# Tuning a nanobody against a LytTR domain

The nanobody studied here covers a surface made mostly of β-strands, with a few adjoining loops, on a LytTR family DNA-binding domain-containing protein from Bacillaceae. Aromatic, aliphatic, polar and charged side chains all line this surface.

Target sequence: MLKIEDIYFVYSQGAKVYFQTDENEYESKRKLYELEELLEKDFVRLNKSTLVNVSKISSMRMEKMGIMQILMDNDTTAHASRIYLKGLKKRLGIGRYT

Starting nanobody: QVQLQESGGGLVQAGGSLRLSCAASGSTFDISSMGWYRQAPGKLRELVAAITVRGRITYADSVKGRFTISRDNAKNTVYLQMNSLKAEDTAVYYCNAETRLPGRKSDYWGQGTQVTVSS

Co-folded model of the target and the binder:
Amino acid sequence: MLKIEDIYFVYSQGAKVYFQTDENEYESKRKLYELEELLEKDFVRLNKSTLVNVSKISSMRMEKMGIMQILMDNDTTAHASRIYLKGLKKRLGIGRYT
Amino acid sequence: QVQLQESGGGLVQAGGSLRLSCAASGSTFDISSMGWYRQAPGKLRELVAAITVRGRITYADSVKGRFTISRDNAKNTVYLQMNSLKAEDTAVYYCNAETRLPGRKSDYWGQGTQVTVSS
Repeated sequence: MLKIEDIYFVYSQGAKVYFQTDENEYESKRKLYELEELLEKDFVRLNKSTLVNVSKISSMRMEKMGIMQILMDNDTTAHASRIYLKGLKKRLGIGRYT
Repeated sequence: QVQLQESGGGLVQAGGSLRLSCAASGSTFDISSMGWYRQAPGKLRELVAAITVRGRITYADSVKGRFTISRDNAKNTVYLQMNSLKAEDTAVYYCNAETRLPGRKSDYWGQGTQVTVSS
């Protein structure tokens, strides 16, 4: 049984949406925006195609052109696009209290 | 998208040392896990050492204590320091870069550098 705590990303690819764990991927019948709402306590949107499990983020680094590189605790990398950075920072509580 | 170039191979006497370098070109070195593999004639390619994006290191049992992997992100280069070399270390050594992203895993390989250990 797939547990939220095992999921690193929810992502869309083509017409399909997937949950990605450390070693496997599982297809979802729900759309990405629906999963964003359903999983809002655990996940935040990084870009048009990807949600990230906030509890599994190891570090973040601002890249050129306002893109943020997100490093996960299993060495997977994702990128937050510029238009999603404000929402990401608000959700993580960074940038505002420093 | 990553091109890898190994250097530093050659002929060395048993008990000696050699340092391999792998220079990466392209945009993804800092998000790649890097590894050294080797292949002797007639044998399968085997992992020698790996260093992940977060800096976790793995060694094959046959090289533990003799080989050291390191990376220099400023130079986009990974190294393999090989000490106490043995004849069984003779092989072509390959650099590998692995990138893991949501929904995508990519591997890139160098052309290899020959290491020959004479007894």

All structures and binding effects described here are computed, not measured. Residues are numbered sequentially along each chain, without an antibody numbering scheme. Each candidate changes the nanobody and is compared with the running best, initially the starting design.

## 1. R100S and L101I

In CDR3, R100 forms a salt bridge with target D22, rests on T76 and pairs its backbone with that of T77. Its neighbour L101 lies against target T77.

The candidate ranks lower. S100 keeps the backbone pairing but loses the salt bridge, and I101 only grazes T77. Either change could be responsible.

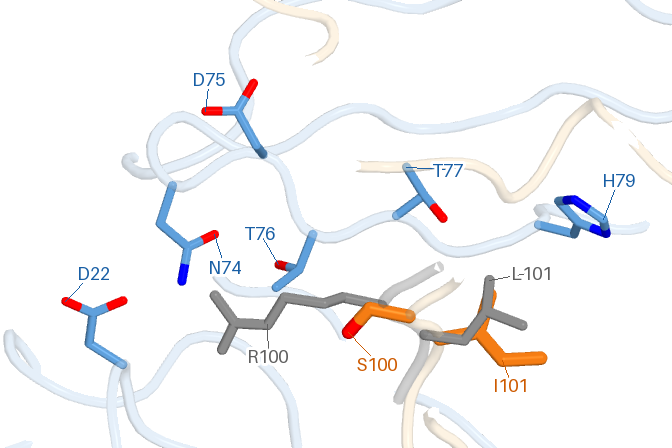
R100S and L101I near target D22, T76 and T77, with old side chains in gray, new ones in orange and target residues in blue. These views use one predicted model apiece and draw its polar contacts as dashes; the text goes by what most predictions agree on, which may be fewer bonds.

## 2. R100S

Now the arginine facing target D22 is replaced alone.

The ranking is about the same, and the starting design stays. S100 holds target T76 and T77, while CDR1 gains contacts with E63, Q69 and H79. The salt bridge appears dispensable, so the previous loss probably involves L101I, alone or in combination.

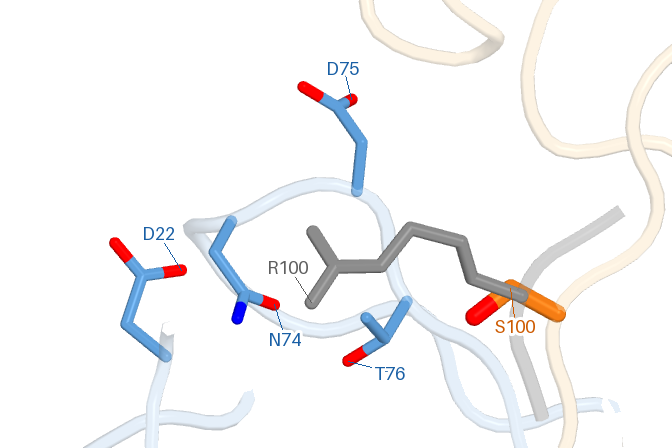
R100S beside target D22 and T76.

## 3. P102Y

P102 in CDR3 nestles among target F9, Y11, T50 and A78.

Predicted affinity decreases. Tyrosine hydrogen-bonds to the target backbone at T77 and H79 but leaves F9 and Y11. Proline's compact ring may fit against these aromatics better.

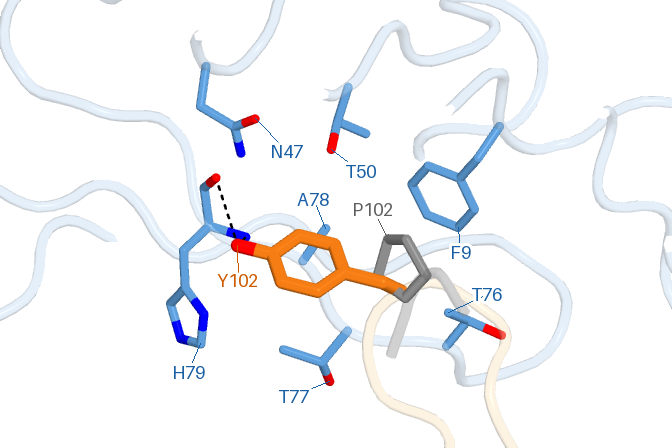
P102Y with target F9, T50, A78 and H79.

## 4. I31K and R54Y

I31 in CDR1 touches target Q69 and T77. R54 in CDR2 lies along target L71, D73 and D75, hydrogen-bonding to the latter two.

This candidate ranks far lower, and no reliable pose emerges. Removing a positive charge beside the target's aspartates could be costly, but its effect cannot be separated from that of I31K.

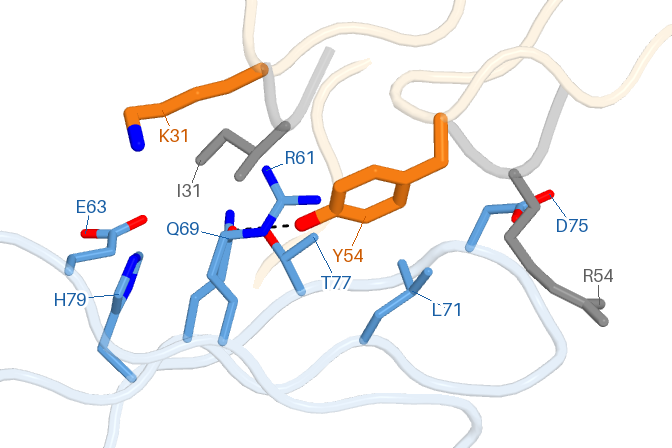
I31K and R54Y with target Q69, L71, D75 and T77.

## 5. T52Y and P102L

T52 in CDR2 hydrogen-bonds to target D75, and P102 occupies the patch around target F9 and Y11.

The modelled interface deteriorates. Y52 scarcely reaches D75, while L102 keeps F9 but loses Y11, T50 and A78. Both larger residues seem to fit less well, though their shares of the loss are unknown.

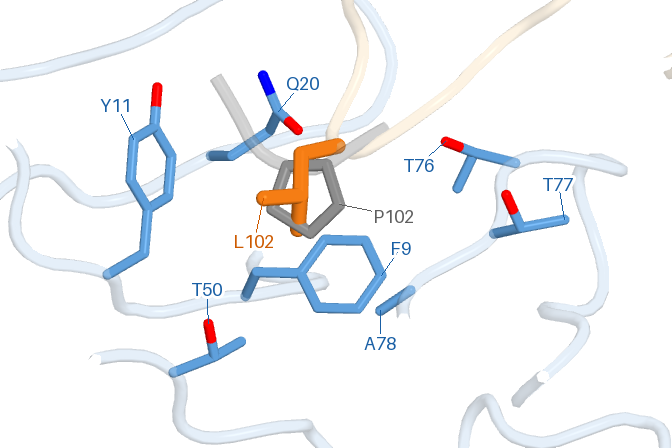
P102L with target F9, Y11, T50 and A78.

## 6. G103L

G103 in CDR3 hydrogen-bonds through its backbone to target Q20.

Predicted affinity decreases sharply, and the nanobody cannot be placed with confidence. The loop may lack room for leucine, or need a backbone shape that glycine adopts more easily.

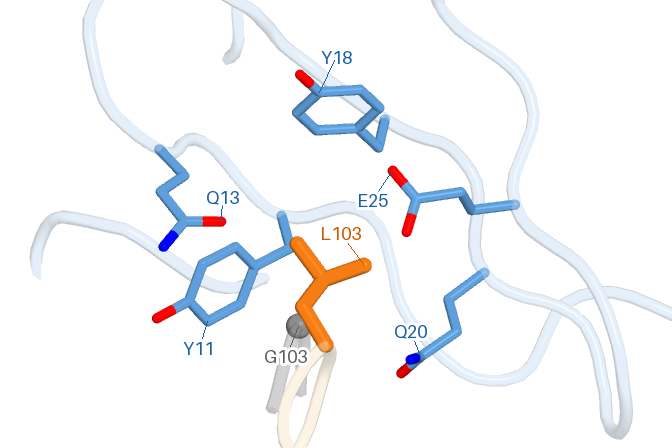
G103L near target Y11, Q13 and Q20.

## 7. V53Y and L101Y

V53 in CDR2 contacts target L71 and D75, while L101 leans on target T77.

The modelled interaction is essentially unchanged, and neither change is kept. Y53 retains L71 and trades D75 for a hydrogen bond to target R61, while Y101 still meets T77. Gains and losses may cancel.

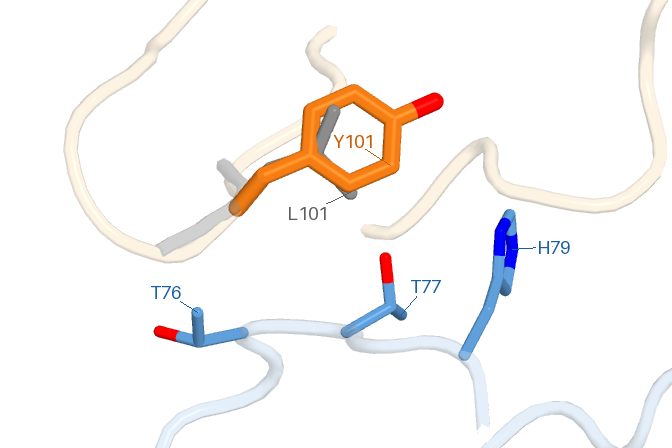
L101Y beside target T76, T77 and H79.

## 8. T99I and K105R

Neither T99 nor K105, both in CDR3, has a steady contact with the target.

Predicted affinity increases, and this candidate becomes the running best. R105 forms a salt bridge with target E23 and a hydrogen bond to the D22 backbone, suiting this acidic edge. I99 stays out of contact but might shape the loop, so neither change earns sole credit.

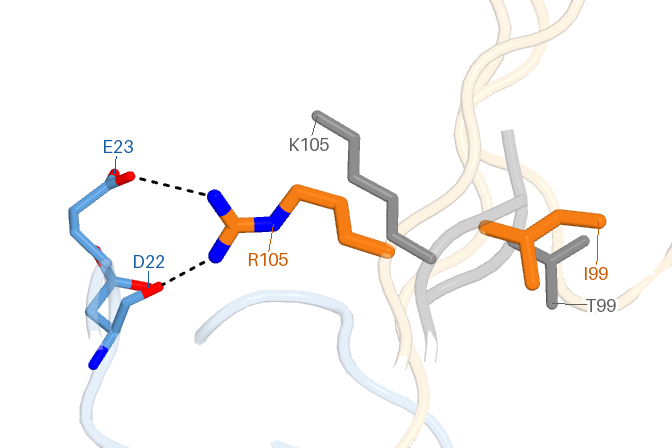
T99I and K105R with target D22 and E23.

## 9. F29S

F29 in CDR1 makes no persistent target contact in the running best.

The modelled interface improves, and S29 is carried forward with I99 and R105. Its backbone hydrogen-bonds to target Q69. Nanobody D30 gains hydrogen bonds to target T77 and H79, and nanobody S32 meets target D75, although I31 leaves T77. The smaller residue probably lets CDR1 settle against these polar strands.

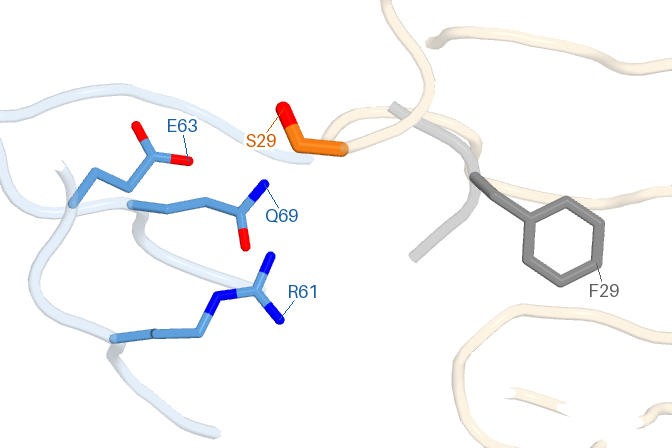
F29S near target R61, E63 and Q69, with the old binder laid onto the new pose.

## 10. L101F

An aromatic ring replaces the leucine resting on target T77.

The modelled interaction gets weaker. F101 still touches T77, but nanobody D30 loses its hydrogen bond there. The ring may disturb CDR1, although tyrosine was tolerated alongside V53Y before CDR1 changed.

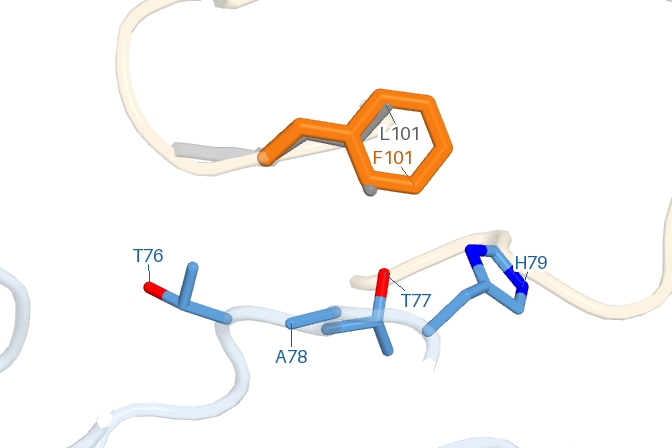
L101F beside target T77 and H79.

## 11. L101T

The same leucine on target T77 becomes small and polar.

The ranking holds about level, and leucine stays. T101 only brushes target Q20, T76 and T77. Close packing here seems optional, so its loss alone does not explain the first candidate.

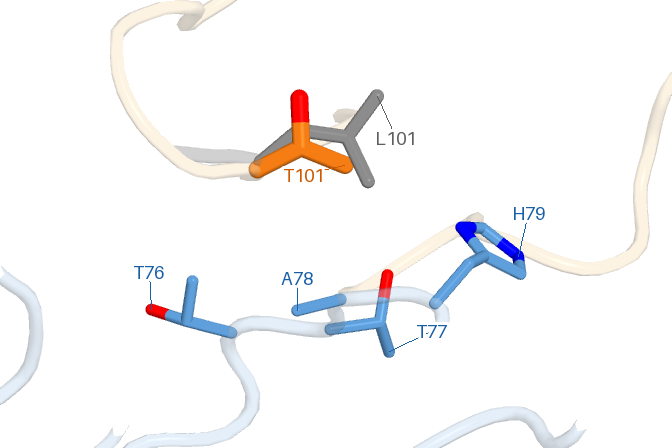
L101T beside target T76 and T77.

## 12. G103D

In the running best, the G103 backbone hydrogen-bonds to both target Q13 and Q20.

The modelled interface deteriorates greatly. D103 touches target Y11 but loses both bonds. Since uncharged leucine also fared badly, having a side chain at all may matter more than its charge.

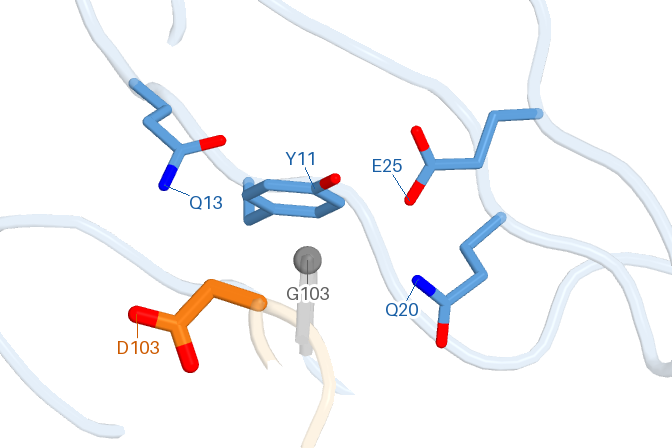
G103D among target Y11, Q13, Q20 and E25.

## 13. S29E and P102H

S29 bonds through its backbone to target Q69, and P102 sits against target F9, Y11, T50 and A78.

The candidate ranks much lower and yields no dependable pose. Histidine may fit the proline's site poorly, or glutamate may be repelled by nearby target E63. The pair leaves this unresolved.

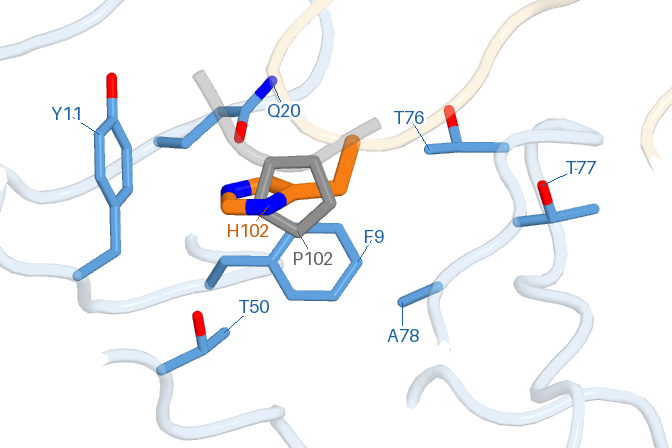
P102H with target F9, Y11, T50 and A78.

## 14. P102A and G103A

Alanines replace the proline on the target's aromatic patch and the glycine bonded to target Q13 and Q20.

Predicted affinity decreases steeply. A102 keeps only F9 from that patch, and A103 touches Y11 without the glutamine bonds. Even small substitutions seem to upset this part of the loop, though either could dominate.

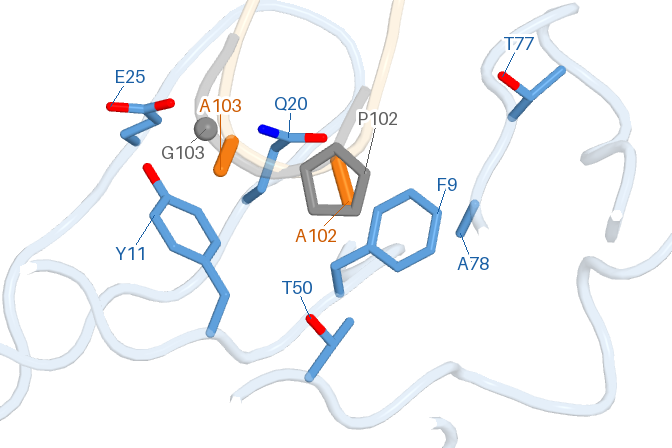
P102A and G103A with target F9, Y11 and Q20.

## 15. G103S

Serine adds a small polar side chain at the glycine facing target Q13 and Q20.

The modelled interaction gets much weaker. Like aspartate, S103 meets target Y11 and loses both glutamine bonds, while nanobody D30 loses its bond to target T77. This supports a need for glycine's size or backbone freedom.

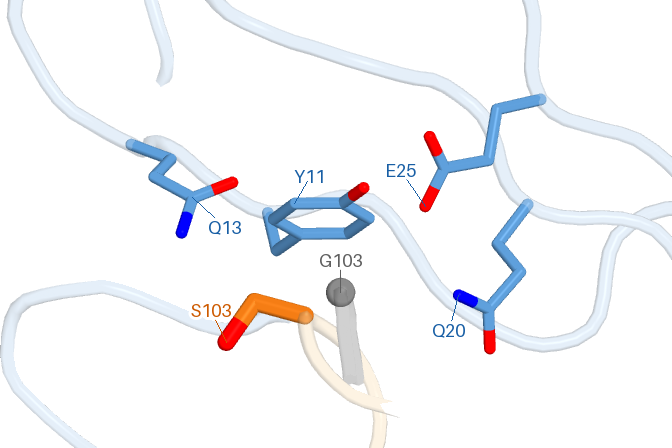
G103S near target Y11, Q13 and Q20.

## 16. P102Y

Tyrosine replaces the proline against target F9, Y11, T50 and A78, this time in the updated nanobody.

It ranks lower. Y102 hydrogen-bonds to target N47, T77 and H79 but again leaves F9 and Y11, and nanobody G103 loses target Q13. The added bonds apparently cannot make up for proline's fit.

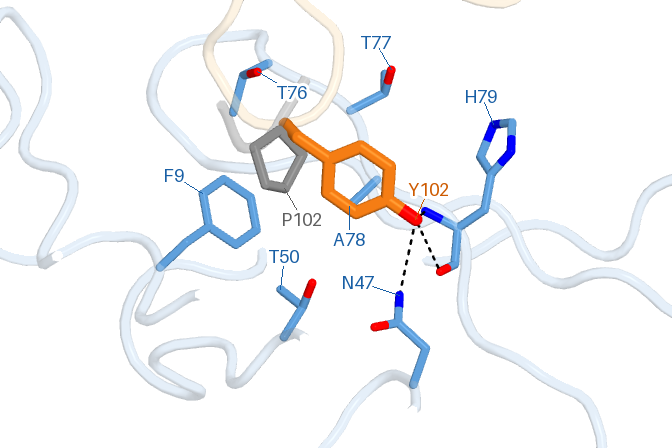
P102Y with target F9, N47, T50 and H79.

## 17. S32P and R54S

S32 in CDR1 touches target D75. R54 stretches across target S58, L71, D73 and D75, combining packing with hydrogen bonds.

Predicted affinity decreases by a large margin. P32 contacts D75 and T77, but S54 barely reaches D75, and nanobody D30 loses its bonds to target Q69 and T77. Losing arginine's reach is a plausible cause, as is proline reshaping CDR1.

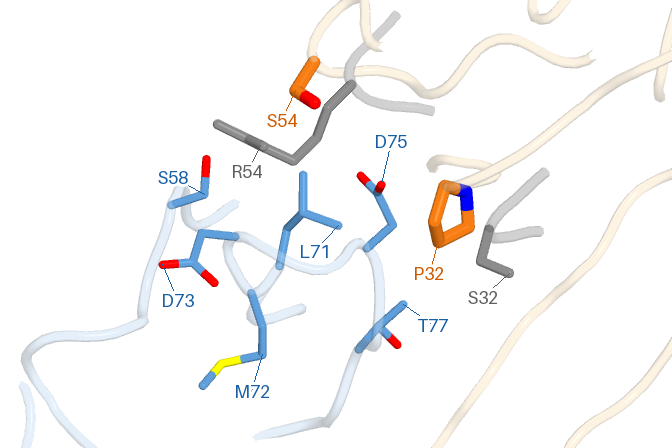
S32P and R54S with target S58, L71, D73 and D75.

## The resulting design

The overall best is candidate 9, carrying F29S, T99I and K105R. It ranks far higher than the start, with moderate confidence in its predicted interface. The R105 contacts seen in candidate 8 are not among its steady ones.

Final nanobody: QVQLQESGGGLVQAGGSLRLSCAASGSTSDISSMGWYRQAPGKLRELVAAITVRGRITYADSVKGRFTISRDNAKNTVYLQMNSLKAEDTAVYYCNAEIRLPGRRSDYWGQGTQVTVSS

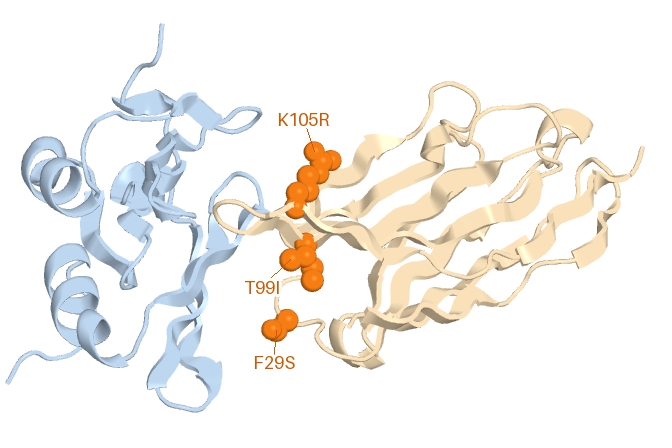
The final complex, with the target in pale blue, the nanobody in pale orange and side chains that differ from the start as orange spheres.

## What this target wants

In CDR3, the predictions favor proline at 102 against target F9, Y11, T50 and A78, followed by glycine at 103, whose backbone reaches target Q13 and Q20. Every candidate replacing either ranks lower, and far lower when the glycine goes. Position 100 pairs its backbone with target T77 and tolerates losing its charge. Position 101 accepts leucine or threonine, while phenylalanine is disfavored. I99 and R105 are favored as a pair.

In CDR2, the modelled interface centers on target D75, met by nanobody T52, V53, R54 and R56, with V53 and R54 also covering target L71. Keeping a small hydroxyl side chain at 52 and a long, positive one at 54 looks prudent, although both were changed only in pairs.

In CDR1, the predictions favor serine over phenylalanine at 29, with D30 hydrogen-bonding to target Q69, T77 and H79. Above all, they argue against adding a side chain at 103, or trading the fit of P102 for extra hydrogen bonds.